# Refining a helical minibinder against a CBS-domain protein

The target is a putative bacterial signal transduction protein with CBS domains, and the binder is a 68-residue helical miniprotein.

Target sequence: MKIREMMTKETRSVSPDTPVIEVAGLMRLHDIGVVPVVEDGRIVGMLTDRDIVLQVVADGDDPRSTVVRDVMSTGSISVNENQEVDEAVALMEKYQVRRLPVLNADSKLVGIVSLGDIAVDVHAGLSGKVLKEVSEPAAPRL

Starting binder sequence: SDELFRFVMSRPRPIRMMMRVAAAYHRLRRVLADGNASEAERDAARARLRRLLRRLLRLARRALRRSQ

Predicted starting complex, target first:
């Protein structure tokens, strides 16, 4: 399976100097939970709605004066839309991230691939035979 | 089960094992779609996925029982 078949199509990004409240507004307006962070034409990080809740709201910081750079997950790791999904998972494991920005052949942002979406696909793809294998002494109804 | 799946996705150690399961699942799909893959290669990919999935589910069930 190619990454383009699993990814959420997304071309929006923010800068490291964007106020977090503006990012939250973009997330709400476009119904998205993650945005890549781009500086000087390259990806430098990712910011999720969970990051905003846990690192801004929970800490009691002001989202109007807190900027993306202060709370983003740093990293320039990306994947190409033509790569295989298992390659994306290997990078997620290696770098301990649950999301990766997806680029096209021209190095333009085209989407985001997430472990959550991959795991849902894996769960849906595994059928009764796999469930039968897990029906060992711990009863499934638990 | 869906409860077990949601629990796996909420914990750091099961998530790492889920990554290995997901990689093995997609590798198996790729090997099965490859007309040139041998039956031994297909069996090895199946065996790896089965082994990893069993480990994940045992880990998740043990952790779930301890949290109760």
């Amino acid at each position: 399976m190619k990454i383009r078949e699993m990814m959420t199509k997304e071309t929006r990004s923010v800068s490291p100097d964007t106020p977090v409240i503006e990012v939250a507004g973009l997330m709400r307006l476009h119904d998205i939970g993650v945005v890549p962070v781009v500086e000087d034409g390259r990806i430098v990080g990712m910011l999720t709605d969970r990051d905003i809740v846990l690192q801004v709201v929970a800490d009691g910081d002001d989202p109007r004066s807190t900027v993306v750079r202060d709370v983003m997950s740093t990293g320039s790791i990306s994947v190409n839309e033509n790569q295989e999904v298992d390659e994306a998972v290997a990078l997620m494991e290696k770098y301990q991230v649950r999301r990766l920005p997806v680029l096209n052949a021209d190095s333009k942002l085209v989407g985001i691939v997430s472990l959550g979406d991959i795991a849902v696909d894996v769960h849906a793809g595994l059928s009764g035979k796999v469930l039968k294998e897990v029906s060992e002494p711990a009863a499934p109804r638990l | 089960s869906d409860e077990l799946f949601r629990f796996v996705m909420s914990r750091p150690r099961p998530i790492r094992m889920m990554m290995r399961v997901a990689a093995a699942y997609h590798r198996l799909r790729r090997v099965l779609a490859d007309g040139n893959a041998s039956e031994a290669e297909r069996d090895a990919a199946r065996a790896r996925l089965r082994r990893l999935l069993r480990r994940l589910l045992r880990l998740a069930r043990r952790a779930l029982r301890r949290s109760q």

The site is mostly helical. One stretch of the target, from E84 to R98, presents nonpolar V85, V89 and M92 among acidic E84, D86 and E93. Another, from L115 to S135, offers nonpolar L115, I118, A119, V122 and L126 alongside D121, H123 and E133. In the starting design, binder helix 2 spans both stretches, with further contacts from helices 1 and 3.

All structures and binding outcomes here are computational predictions, not measurements. Each round makes its substitutions in the binder, starting from the best design so far, and is judged against that design.

## Round 1: H26Y

Tyrosine replaces H26 of binder helix 2, which touches target M1, V85 and D86 and hydrogen-bonds to D121. Predicted binding is stronger, and H26Y is carried forward.

Y26 retains the hydrogen bond and the contacts with target M1 and V85, and now lies against I118, D121 and V122 instead of D86. Binder A23 loosens from target V89. The larger ring probably covers more nonpolar surface while still offering D121 a polar partner.

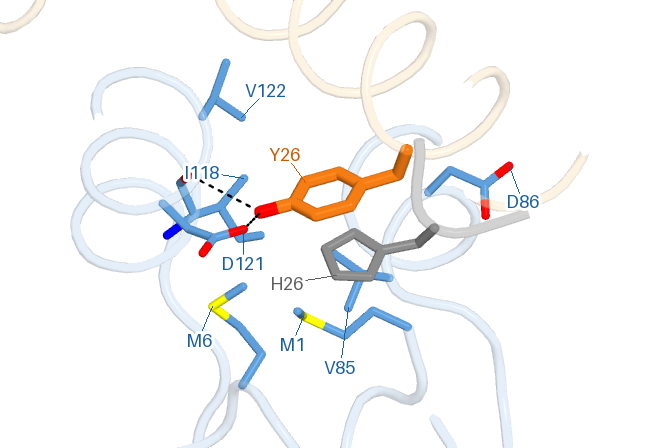
H26Y, with the old side chain in gray, the new one in orange and target M1, M6, V85, D86, I118, D121 and V122 in blue. The close-ups each come from a single predicted structure, whose polar contacts are dashed; the text goes by what most predictions agree on, which may be fewer bonds.

## Round 2: R46Y

On binder helix 3, R46 forms a salt bridge with target E133. With tyrosine in its place, predicted binding is essentially unchanged, so arginine stays.

Y46 hydrogen-bonds to target E133 and touches V130, which may roughly compensate for the lost charge pair.

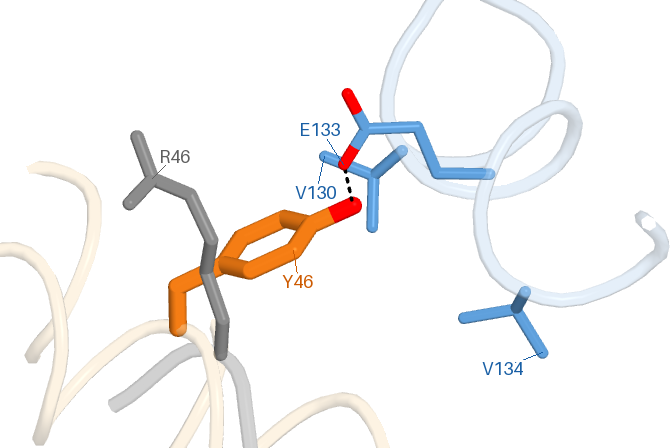
R46Y beside target V130, E133 and V134.

## Round 3: A23V

A23, on binder helix 2, only grazes target D86 and V89. Changing it to valine is predicted to improve binding, and the substitution is kept.

V23 sits against both residues. Binder R16 also gains contact with target E93, and binder M19 with target V89. Valine's extra carbons likely fill space that alanine leaves open.

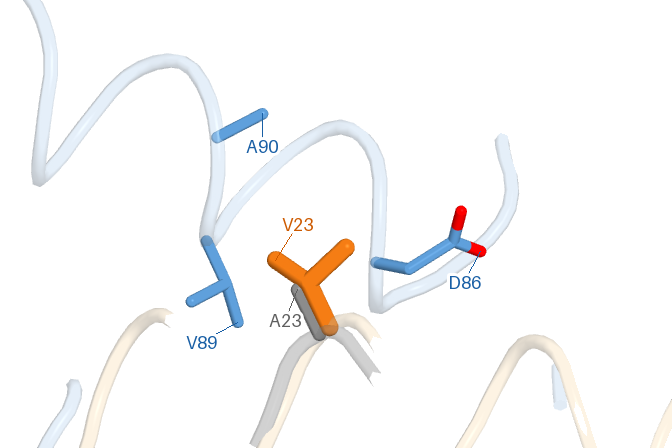
A23V with target D86, V89 and A90.

## Round 4: D2F

D2 of binder helix 1, hydrogen-bonded to target H123, becomes phenylalanine. The substitution is computed to be about neutral and is not adopted.

The ring rests against the same histidine, apparently exchanging a polar interaction for packing of similar value.

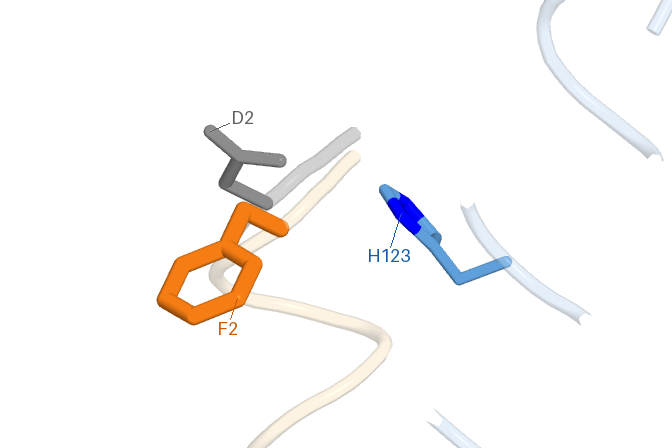
D2F next to target H123.

## Round 5: A22F

Phenylalanine replaces A22, a binder helix 2 residue in contact with target V89. Predicted binding is far weaker, and alanine remains.

The variant cannot be placed reliably on the target, so its contacts are unknown. Plausibly, the helix lies too close to the target here to accommodate a ring.

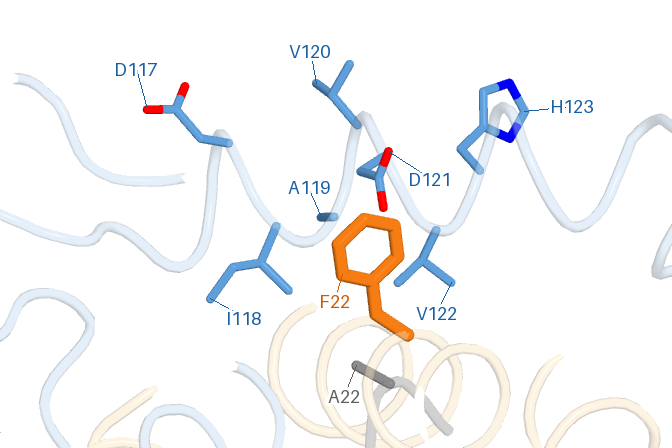
A22F laid onto the earlier design's pose, with target residues D117 through H123.

## Round 6: R29E

R29 on binder helix 2 forms a salt bridge with target D121, and glutamate reverses its charge. The variant performs about equally in silico, and R29 is retained.

E29 loses the bridge and merely brushes target M1. This charge pair seems to contribute little, perhaps because water competes for both partners.

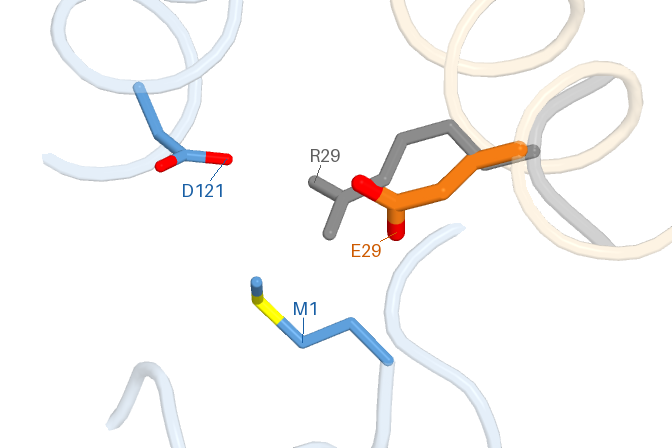
R29E with target M1 and D121.

## Round 7: R20G

Glycine replaces R20 of binder helix 2, the salt-bridge partner of target E93. This is predicted to impair binding severely, so the substitution is dropped.

No dependable bound arrangement emerges. Glycine removes the charge pair and also tends to destabilize helices, and either effect could be responsible.

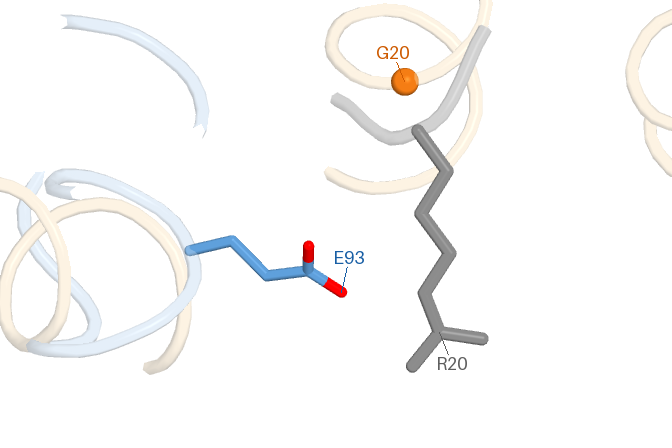
R20G laid onto the earlier design's pose, with target E93.

## Round 8: M18F

M18 on binder helix 2, currently touching target A119, becomes phenylalanine. The variant outperforms the best design so far in silico and takes its place.

F18 reaches target L115 and V122 as well as A119, although binder F5 loses contact with target V120. A broad, rigid ring probably covers this nonpolar patch better than flexible methionine does.

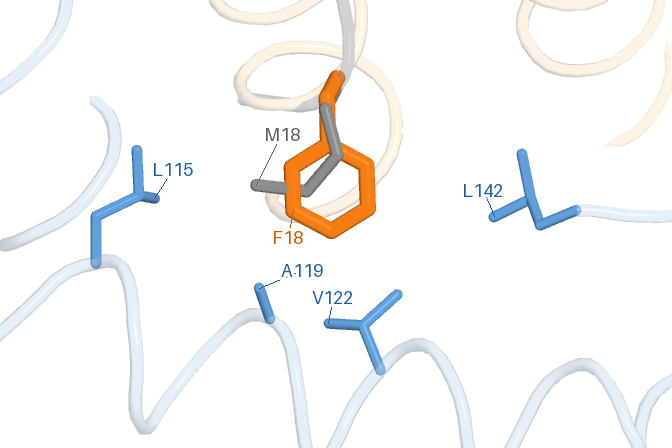
M18F with target L115, A119, V122 and L142.

## Round 9: M19L

The neighboring binder residue, M19, lies against target V89, M92, E93 and L115. Leucine here is computed to be unfavorable, so methionine stays.

L19 maintains the other contacts but misses target L115. Elsewhere, binder Y26 trades packing against target I118 for M6 and D121, and binder L57 meets target L142. The shorter, branched leucine may lack the reach to span both stretches of the site.

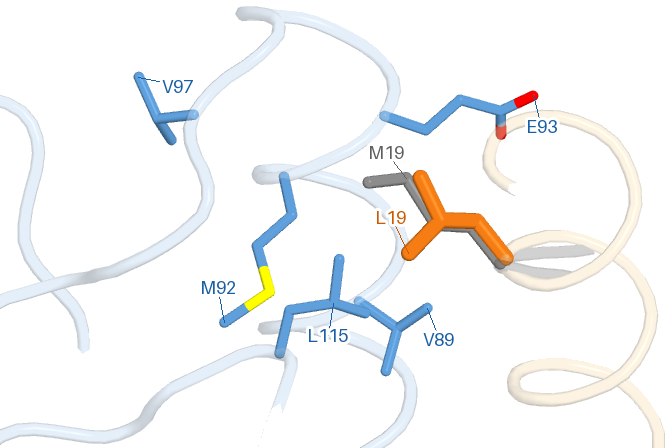
M19L among target V89, M92, E93, V97 and L115.

## Round 10: D43R

D43 on binder helix 3 has no persistent contact with the target. Switching it to arginine leaves predicted binding much the same, and the substitution is set aside.

R43 finds no lasting partner either, which probably explains why the charge reversal matters so little.

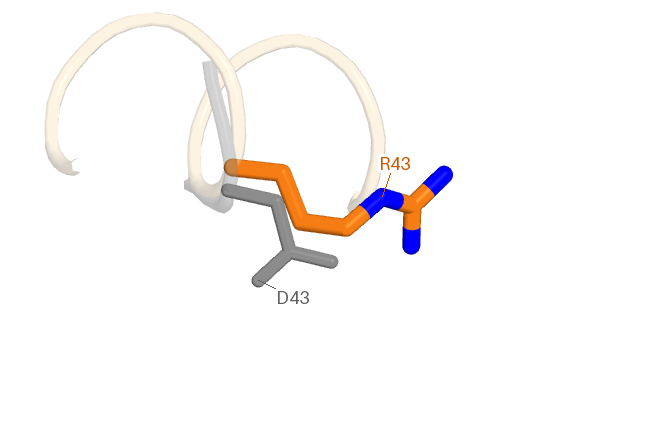
D43R, with no target residue near enough to draw.

## Round 11: P14F, V23M and R50K

Three binder positions change together. On helix 2, P14 has no regular target contact, while V23 touches target D86 and V89. On helix 3, R50 hydrogen-bonds to the backbone of target V134. Predicted binding is improved, and all three substitutions are carried forward.

F14 still has no regular partner. M23 keeps valine's contacts and extends to target A90, while K50 forms a salt bridge with target E133 and leans against V134. Binder Y26 regains contact with target D86, and binder R27 loses its salt bridge to that residue. Wider packing, the new charge pair or removal of a proline from the helix could each help, but their contributions cannot be separated.

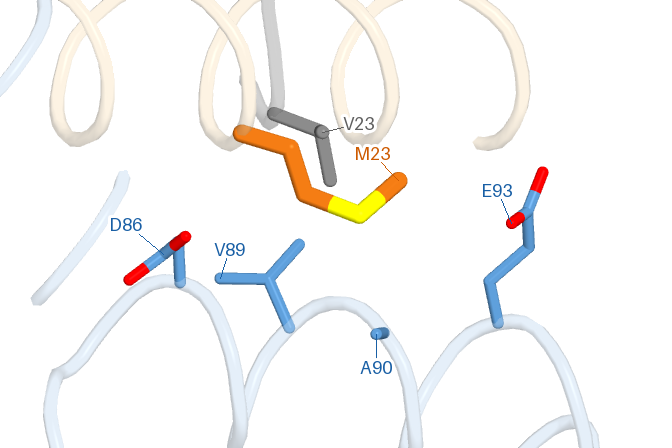
V23M with target D86, V89, A90 and E93.

## Round 12: L53Y

Tyrosine replaces L53 of binder helix 3, which contacts target L126 and V134. Predicted binding hardly shifts, and leucine is retained.

Y53 touches only target L126, and binder K50 also loses contact with target V134. The contacts do not explain why these losses are tolerated.

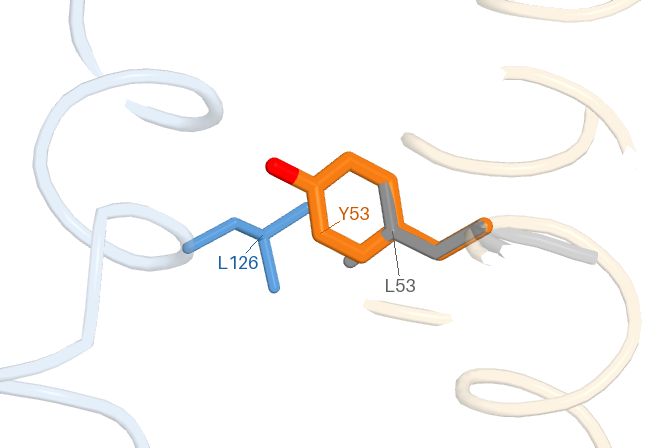
L53Y beside target L126, with the old binder laid onto the new pose.

## Round 13: Y26S

Binder Y26, on helix 2, now nestles among target M1, V85, D86, I118 and V122 and hydrogen-bonds to D121. With serine there, the design underperforms by a wide margin in silico, so Y26 stays.

S26 engages only target D86, touching it and hydrogen-bonding to its side chain and backbone. Together with round 1, this suggests that the position needs a large ring's reach, which local hydrogen bonds cannot replace.

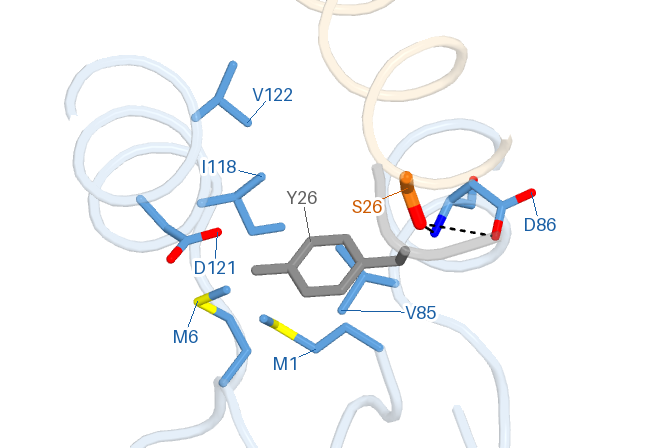
Y26S with target M1, M6, V85, D86, I118, D121 and V122.

## Round 14: F5N

F5 on binder helix 1 rests against target A119 and H123 and is changed to asparagine. Predicted binding is reduced, and the substitution is discarded.

N5 makes no sustained contact. Binder M9 separates from target A119 and binder Y25 from target L126, although binder F18, Y26 and L49 gain packing against target L115, D121 and V134, respectively. A small polar side chain likely holds helix 1 less well against this surface.

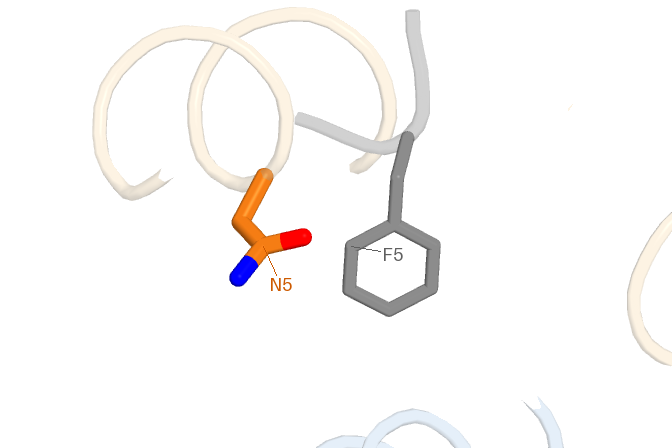
F5N, with the old binder laid onto the new pose and no target residue near enough to draw.

## Round 15: R54A

R54 on binder helix 3 hydrogen-bonds to the backbone of target E133 and V134 and also lies against V134. Shortening it to alanine has little effect on predicted binding, so the best design so far stands.

A54 gives up these interactions, and binder K50 slips away from target V134. As in round 12, contacts around V134 appear dispensable.

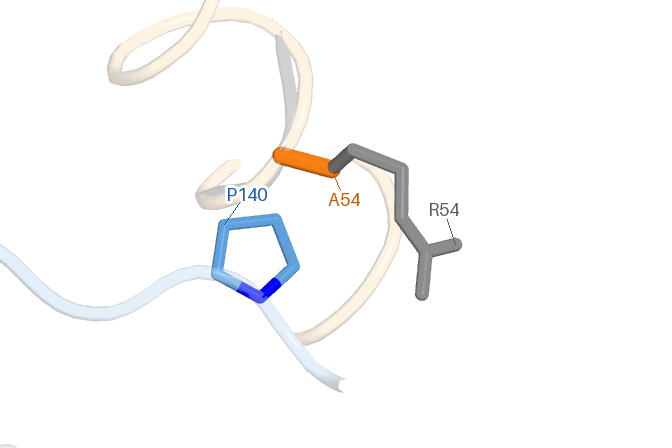
R54A with target P140, the old binder laid onto the new pose.

## Round 16: F5L

Binder F5, still against target A119 and H123, becomes leucine. Predicted binding is about as strong as before, and phenylalanine is kept.

L5 touches target H123 but not A119, while binder F18 gains contact with target L115. Compared with round 14, this suggests that nonpolar bulk matters more here than aromaticity.

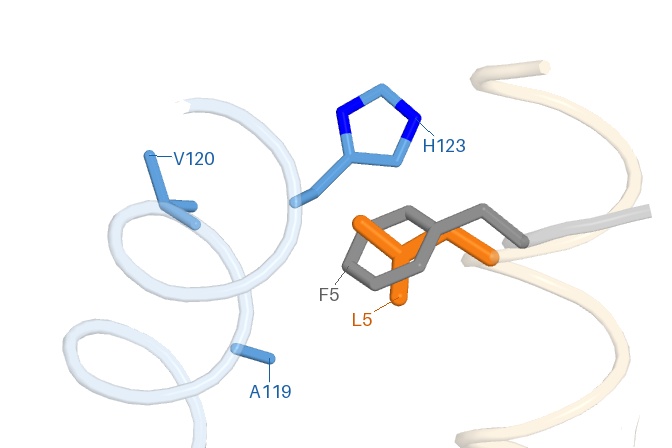
F5L with target A119, V120 and H123.

## The final design

The best design overall comes from round 11 and carries P14F, M18F, A23M, H26Y and R50K relative to the start. Its predicted binding is far stronger than the starting design's, and its interface is modelled with confidence.

Final binder sequence: SDELFRFVMSRPRFIRMFMRVAMAYYRLRRVLADGNASEAERDAARARLKRLLRRLLRLARRALRRSQ

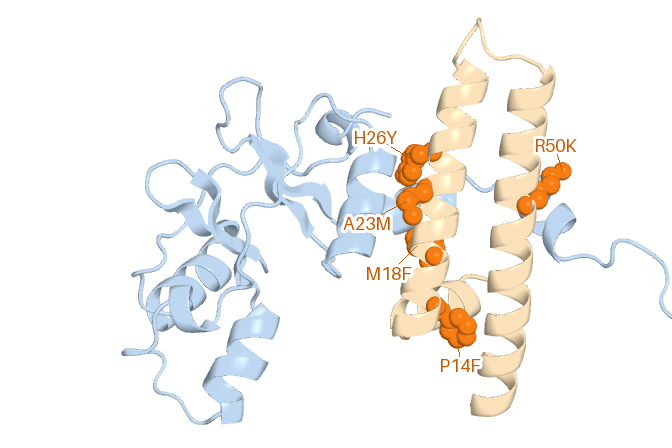
The final complex, with the target in pale blue, the binder in pale orange and side chains that differ from the start as orange spheres.

## What this target wants from a binder

The predictions favor an interface carried by close nonpolar packing along binder helix 2. Position 26 prefers tyrosine, which reaches target I118 and V122 while hydrogen-bonding to D121. Position 18 suits an aromatic ring over target A119 and V122, and position 19 a long, flexible methionine extending to target L115. Position 23 benefits from a nonpolar side chain larger than alanine against target V89. Arginine is worth keeping at position 20, opposite target E93, although only glycine was compared with it. On helix 1, position 5 favors a sizable hydrophobic residue such as phenylalanine or leucine.

The predictions argue against a bulky ring at binder position 22, glycine at 20, leucine at 19 and small polar residues at 5 or 26. The substitutions tried at positions 2, 29, 43, 46, 53 and 54 make little computed difference, so a salt bridge or hydrogen bond seen in a model need not be one that the interface depends on.